The target is the sporulation-specific cell division protein SsgB.

Target sequence: MSVVEQYARAHIVTDEEDPGAVPVVLRYDPDRDPRSVRVGLPGPHEWTFSRALLERGLRAPVESGAVRVWPCGRVQAVVEFHSDNGVEVVQFESKTLVRFLRRTYTEEPVGA

Starting minibinder sequence: NKEEEEAARKILNIFLKFARRAIEKGEVTLRDLGKVAQFFLDYVKGSPVLYREAQEGLLELAEMLQ

The two are predicted to dock like this:
Amino acid sequence: MSVVEQYARAHIVTDEEDPGAVPVVLRYDPDRDPRSVRVGLPGPHEWTFSRALLERGLRAPVESGAVRVWPCGRVQAVVEFHSDNGVEVVQFESKTLVRFLRRTYTEEPVGA
Amino acid sequence: NKEEEEAARKILNIFLKFARRAIEKGEVTLRDLGKVAQFFLDYVKGSPVLYREAQEGLLELAEMLQ
Repeated sequence: MSVVEQYARAHIVTDEEDPGAVPVVLRYDPDRDPRSVRVGLPGPHEWTFSRALLERGLRAPVESGAVRVWPCGRVQAVVEFHSDNGVEVVQFESKTLVRFLRRTYTEEPVGA
Repeated sequence: NKEEEEAARKILNIFLKFARRAIEKGEVTLRDLGKVAQFFLDYVKGSPVLYREAQEGLLELAEMLQ
């Protein structure tokens, strides 16, 4: 089984003006945990959360633990990462997340 | 609770800003707005000020879609 890495452009909302799109990395490592995905933000920031939560959040708002996911219109989705220091909000194109999720299912361990 | 209220205010403001942009681009329907409206109202319902702001913001968005 292989690690899925997908680079994407996303918008990270901060206290400043919206700086435009930044590169993020989407990772799925089925040998480490086949039920989770990782989002790497610029710098050393990485978030791990349920793949199922991400998939459901593309269709309707959901939350679990420190992560909330909701669709913004028909083509955008938003992921909120909550911590003791506040919340980071990342906006993705929905098609980018769909492509990533589809790739993760091709590398998922077979339930034989 | 003040930390939770500040986070909720940030999230509400971000939602309203992004939803407005999506509506202006024709990327949101009234049905789409309805799916998320209760999610945000529930999130802020512990703050009467934020709840009122959310209701007003959602109404404005709905009017843009009419």

All structures and outcomes described here come from computation, not from experiment.

## Candidate 1: F15R

Phe15, in the binder's first helix, rests against target Trp70. It would seem that F15R leaves predicted affinity far higher, and this candidate becomes the working design. Arg15 still lies against Trp70 and adds a salt bridge to target Glu80. That pairing probably outweighs repulsion from the nearby target Arg68.

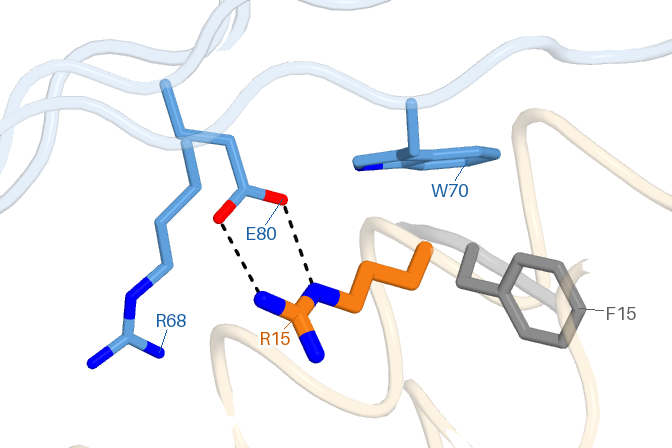
F15R, with the old side chain in gray, the new one in orange, and target Arg68, Trp70 and Glu80 in blue. These views use one predicted model apiece and draw its polar contacts as dashes; the discussion ignores those that don't recur across predictions.

## Candidate 2: F39V

In the binder's second helix, Phe39 touches target Pro61, Arg68 and Trp70. Carrying F39V, the binder is predicted to bind far worse than the working design, so Phe39 stays. Valine reaches Pro61 and Trp70 but not Arg68, and is probably too small to cover the surface that the ring spans.

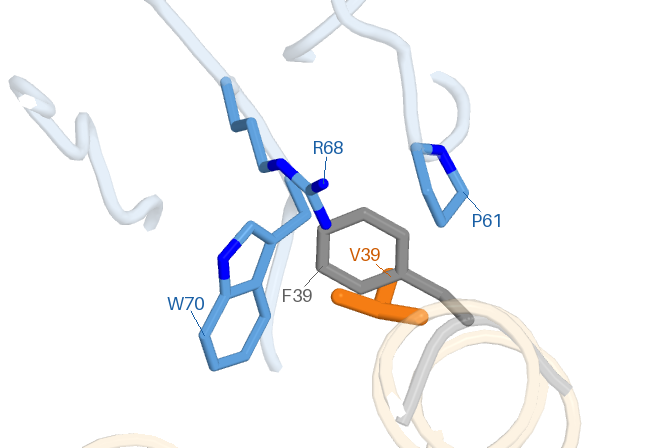
F39V beside target Pro61, Arg68 and Trp70.

## Candidate 3: R15S

Binder Arg15 lies on target Trp70 and pairs with Glu80, close to Arg68. The R15S variant is expected to bind far less tightly than the working design and is set aside. It cannot be placed reliably on the target, so its contacts are unknown. Serine is presumably too short to replace either the packing or the salt bridge.

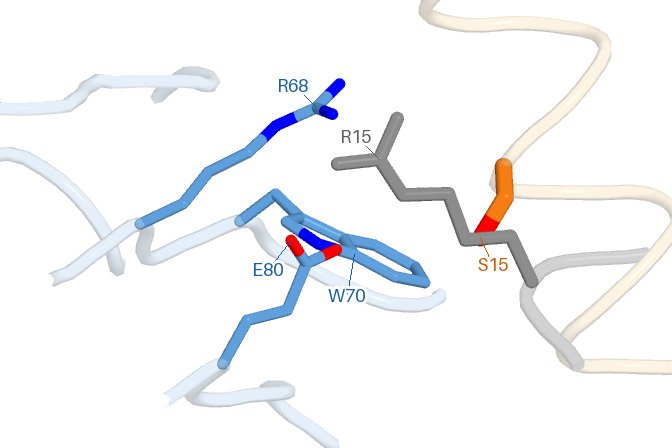
R15S with target Arg68, Trp70 and Glu80.

## Candidate 4: V36L

Val36, in the binder's second helix, sits against target Pro61 and Pro71. Introduced into the binder, V36L gives a lower computed affinity, and valine is retained. Leucine meets target Trp70 and Cys72 instead, while binder Phe39 loses touch with target Arg68. The longer side chain seems to disturb the local fit, even though it is also nonpolar.

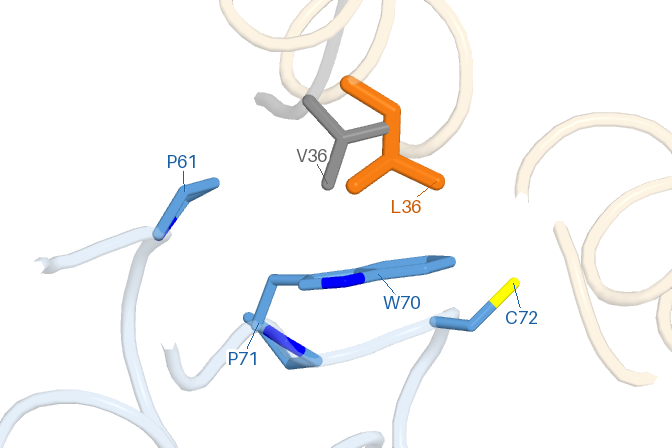
V36L among target Pro61, Trp70, Pro71 and Cys72.

## Candidate 5: R21P

Arg21, in the binder's first helix, forms a salt bridge with target Asp18. R21P appears to leave predicted affinity far lower and is not kept. No dependable binding arrangement emerges. Proline lacks the backbone amide hydrogen used in helical hydrogen bonds, so it may distort the helix that carries much of the interface.

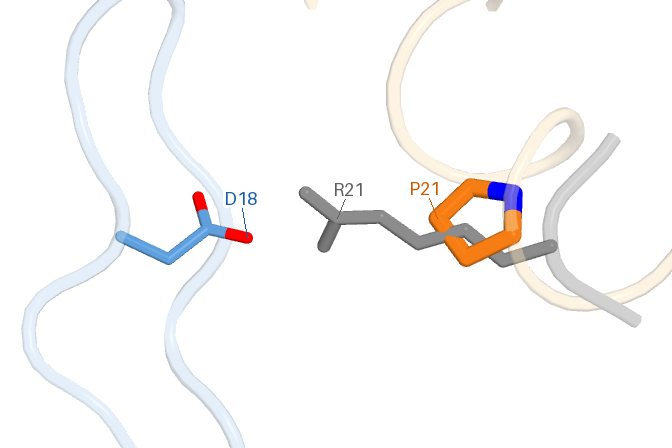
R21P with target Asp18.

## Candidate 6: F40R

Phe40 contacts target Trp70 from the binder's second helix. With F40R, the binder is modelled as binding far worse than the working design, which keeps Phe40. The candidate's placement on the target is uncertain. A plausible cause is that a charged group fits poorly where an aromatic ring packs against the tryptophan.

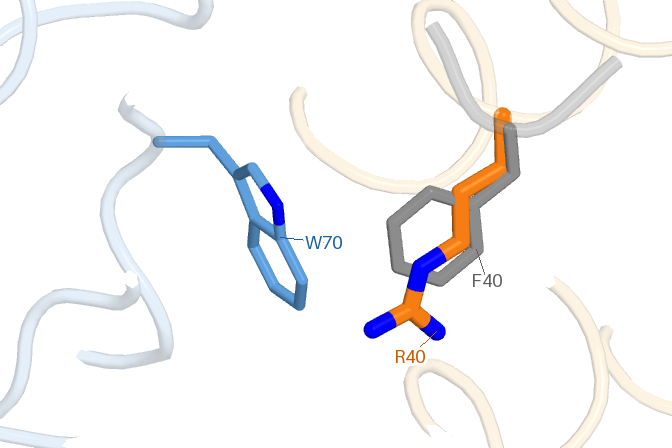
F40R with target Trp70.

## Candidate 7: A19E

Ala19, in the binder's first helix, only grazes target Cys72. The A19E variant is predicted to bind less tightly than the working design and is dropped. Glu19 finds no lasting partner, and the binder shifts. Its Ala7 and Lys10 gain contact with target Val87, but Lys10 leaves target Asp15 and Arg15 loses its salt bridge to target Glu80. An unpaired carboxylate near a nonpolar surface may drive this movement.

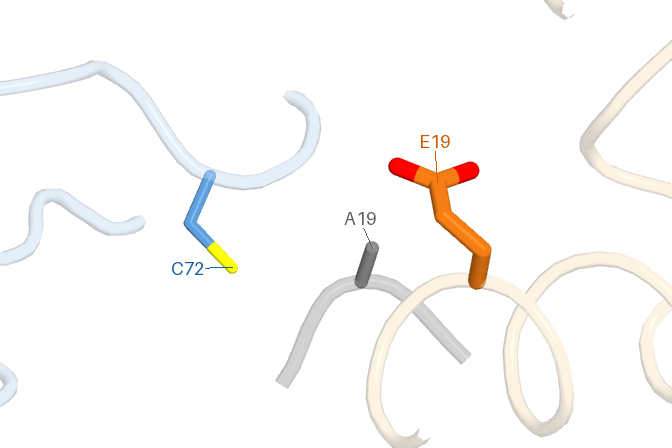
A19E with target Cys72.

## Candidate 8: A19V

A19V replaces the same binder alanine, with its marginal contact to target Cys72. This replacement gives an improved predicted affinity and joins F15R in the working design. Val19 reaches target Trp70, and binder Glu27 gains a backbone hydrogen bond with target Arg74, although binder Lys10 leaves target Asp15. Together with the glutamate result, this suggests room for a modest nonpolar group but little tolerance for a negative charge.

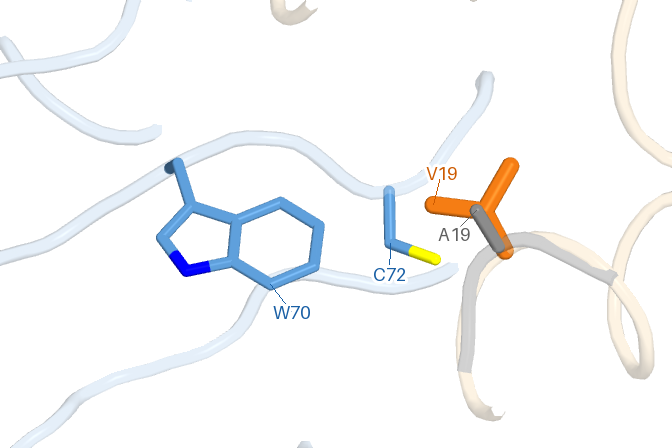
A19V beside target Trp70 and Cys72.

## Candidate 9: R21I

Binder Arg21 pairs with target Asp18. It would seem that R21I leaves computed affinity about where it was, and arginine remains. Ile21 makes no persistent contact with the target, so the salt bridge appears dispensable. The large penalty for proline therefore more likely reflects its effect on the backbone than the lost charge.

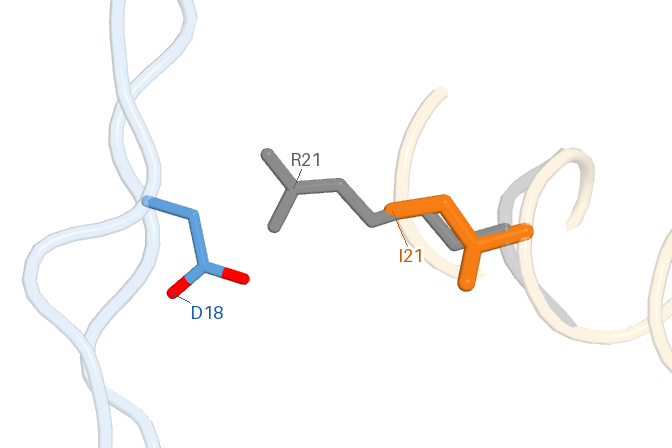
R21I with target Asp18.

## Candidate 10: R15Q

Binder Arg15 engages both Trp70 and Glu80 of the target. Carrying R15Q, the binder is expected to bind worse than the working design, so Arg15 stays. Glutamine preserves the Trp70 contact and hydrogen-bonds to Glu80, while the backbone bond between binder Glu27 and target Arg74 disappears. A neutral hydrogen bond seems only a partial substitute for the salt bridge.

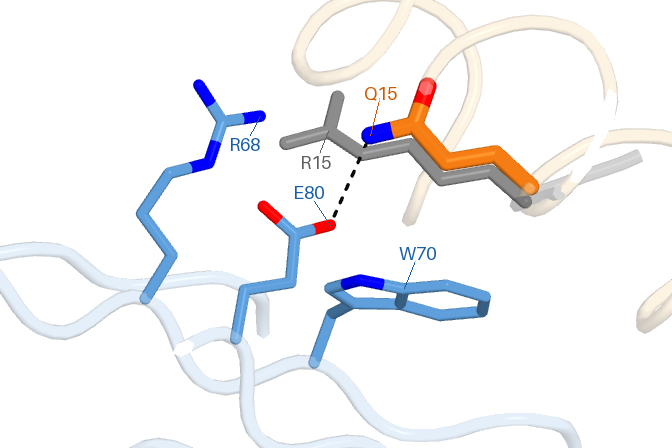
R15Q beside target Arg68, Trp70 and Glu80.

## Candidate 11: E27Q

Glu27, in the binder's loop, touches target Val75 and shares a backbone hydrogen bond with target Arg74. The E27Q variant is predicted to bind about as tightly as the working design and is not adopted. Gln27 keeps the Val75 contact but hydrogen-bonds to target Gln76 instead. Binder Phe18 also repacks, and binder Arg21 loses its salt bridge. These gains and losses may roughly cancel.

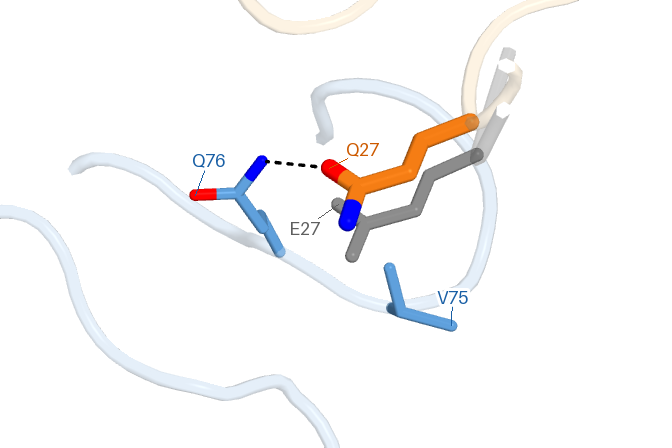
E27Q beside target Val75 and Gln76.

## Candidate 12: R15N

R15N puts a short amide in place of the binder arginine that contacts target Trp70 and Glu80. Once introduced, it lowers the modelled affinity, and the working design is unchanged. Like glutamine, Asn15 touches Trp70 and hydrogen-bonds to Glu80, and the loop's backbone bond to target Arg74 is lost. Binder Phe39 gains contact with target Val62 and Glu63, apparently without making up the difference. Both amides point to the value of a positive charge here.

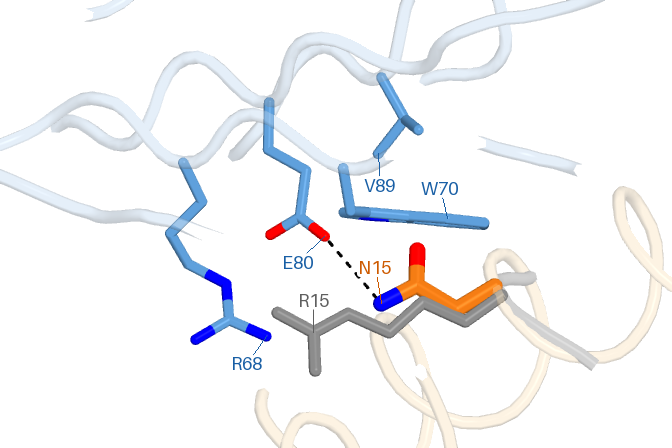
R15N with target Arg68, Trp70, Glu80 and Val89.

## Candidate 13: Y43F

Tyr43, in the binder's second helix, leans on target His82. Y43F appears to leave predicted affinity essentially unchanged, and tyrosine is retained. Phe43 only brushes His82, which suggests that neither the hydroxyl nor close contact with this histidine contributes much.

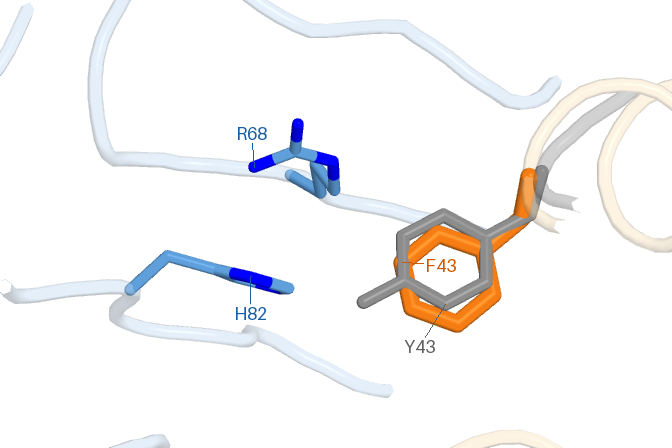
Y43F beside target Arg68 and His82.

## Candidate 14: D32N

Asp32, also in the binder's second helix, lies against target Gly73. Carrying D32N, the binder is computed to bind much like the working design, which keeps Asp32. Asparagine preserves the contact, and binder Val28 now touches Gly73 too. The negative charge is probably unimportant when a side chain of similar shape takes its place.

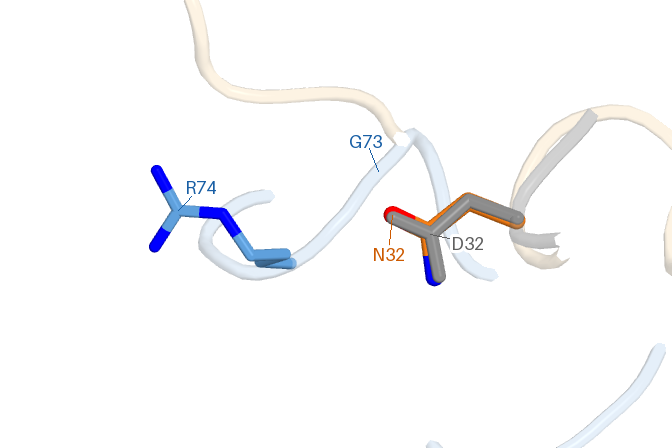
D32N beside target Gly73 and Arg74.

## Candidate 15: I11Y

Ile11, in the binder's first helix, makes a nonpolar contact with target Val87. The I11Y variant is predicted to bind far less tightly than the working design and is discarded. Tyr11 still touches Val87 and adds a hydrogen bond to its backbone. However, binder Phe18 repacks, binder Glu27 loses its bond to target Arg74, and binder Tyr43 leaves target His82. The bulky ring may unsettle the wider interface at a cost that the new bond cannot repay.

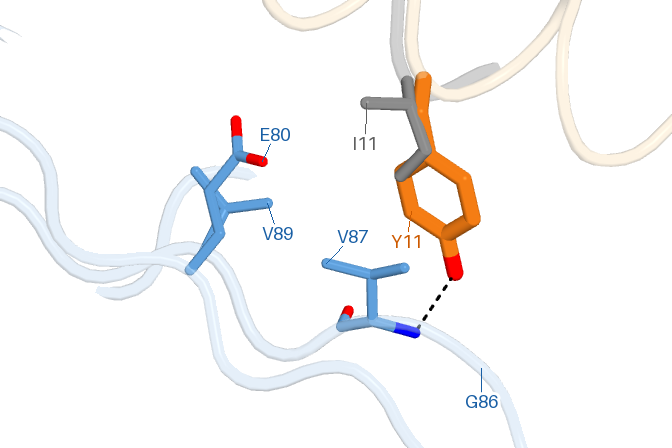
I11Y among target Glu80, Gly86, Val87 and Val89.

## Candidate 16: F18I

Phe18, in the binder's first helix, contacts target Val13, Val89 and Gln91. Introduced into the binder, F18I gives a higher predicted affinity and enters the working design. Ile18 keeps Val13 and exchanges the other partners for target Trp70, Cys72 and Val78. Binder Lys10, Lys17 and Val28 gain contacts with target Asp15, Thr14 and Cys72, respectively, while the loop's backbone bond to target Arg74 is lost. The smaller, branched side chain probably settles better into this nonpolar patch.

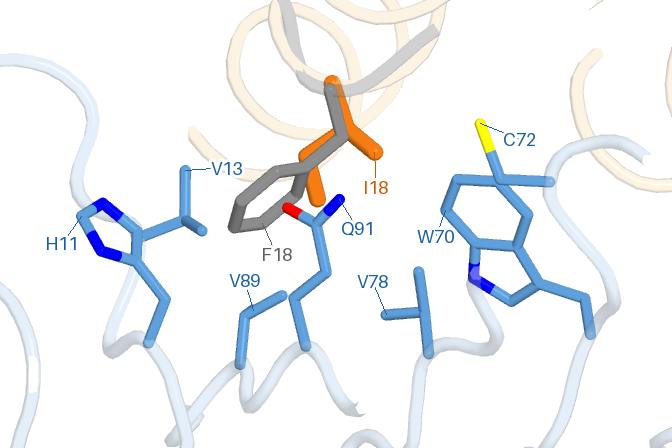
F18I among target residues including Val13, Trp70, Cys72, Val78, Val89 and Gln91.

## Candidate 17: K17R

Lys17, in the binder's first helix, hydrogen-bonds to the backbone of target Thr14 and Glu16 and pairs with Asp18. It would seem that K17R leaves modelled affinity about the same, so lysine stays. Arg17 keeps the Thr14 bond and touches target Asp15, but neither it nor binder Arg21 now pairs with Asp18. Salt bridges to this target loop again appear to matter little.

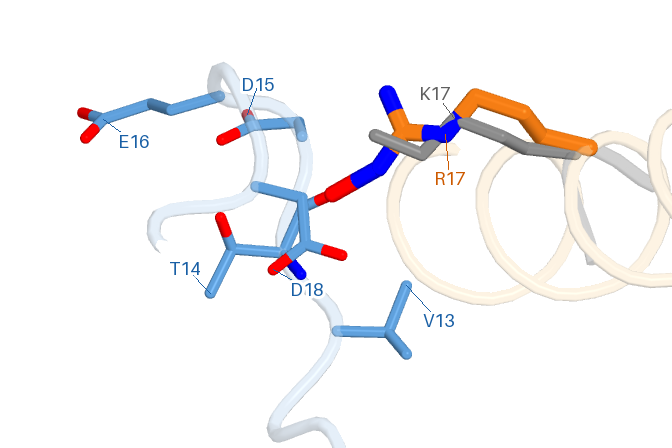
K17R beside target Val13, Thr14, Asp15, Glu16 and Asp18.

## Candidate 18: K17F

K17F removes the amino group through which binder Lys17 meets target Thr14, Glu16 and Asp18. With this replacement, the binder is expected to bind about as well as the working design, and lysine again stays. Phe17 rests on target Val13, and binder Arg21 loses its salt bridge. The new packing may offset the lost polar bonds, or competition from water may make those bonds worth little.

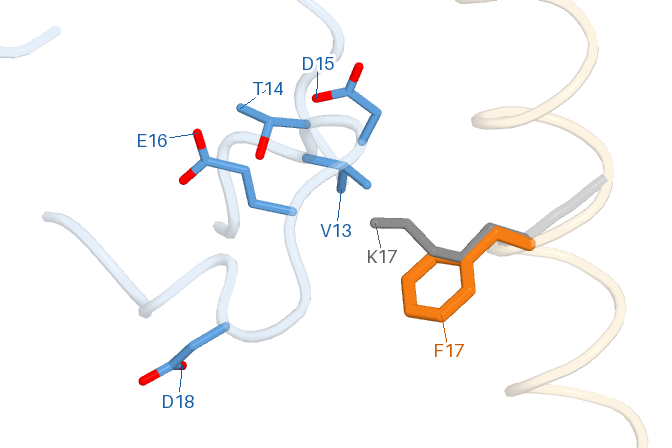
K17F beside target Val13, Thr14, Asp15, Glu16 and Asp18.

## What the target asks of a binder

The best design overall carries F15R, F18I and A19V. It is predicted to bind far better than the starting design, and its interface is modelled with confidence.

Final sequence: NKEEEEAARKILNIRLKIVRRAIEKGEVTLRDLGKVAQFFLDYVKGSPVLYREAQEGLLELAEMLQ

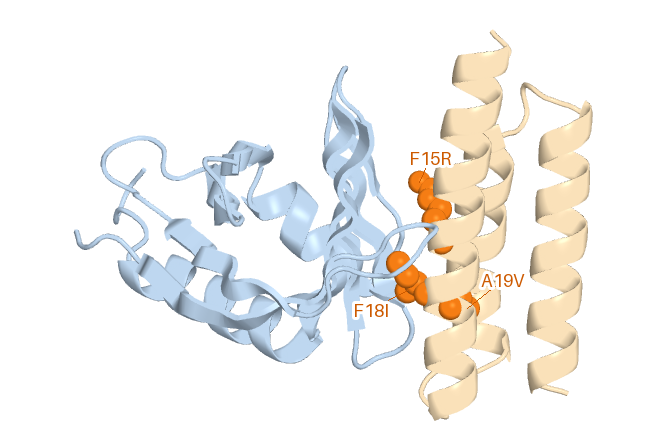
The final complex, with the target in pale blue, the binder in pale orange, and the side chains from F15R, F18I and A19V as orange spheres.

The predictions favor a binder that surrounds target Trp70 from both helices. In the first helix, position 15 does best with arginine, which can both lie on the ring and pair with target Glu80, while positions 18 and 19 favor the branched nonpolar side chains of isoleucine and valine. In the second, phenylalanine is preferred at 39 and 40, with a compact valine at 36. Farther out, isoleucine at binder position 11 suits target Val87.

Binder positions 17, 21, 27, 32 and 43 each accept at least one replacement with little predicted effect. The predictions argue against extra bulk at 11 or 36, a small side chain at 39, an uncharged residue at 15, glutamate at 19, arginine at 40 and proline at 21. Overall, they favor close nonpolar packing around Trp70 and the salt bridge to Glu80 over polar contacts with the target's loops.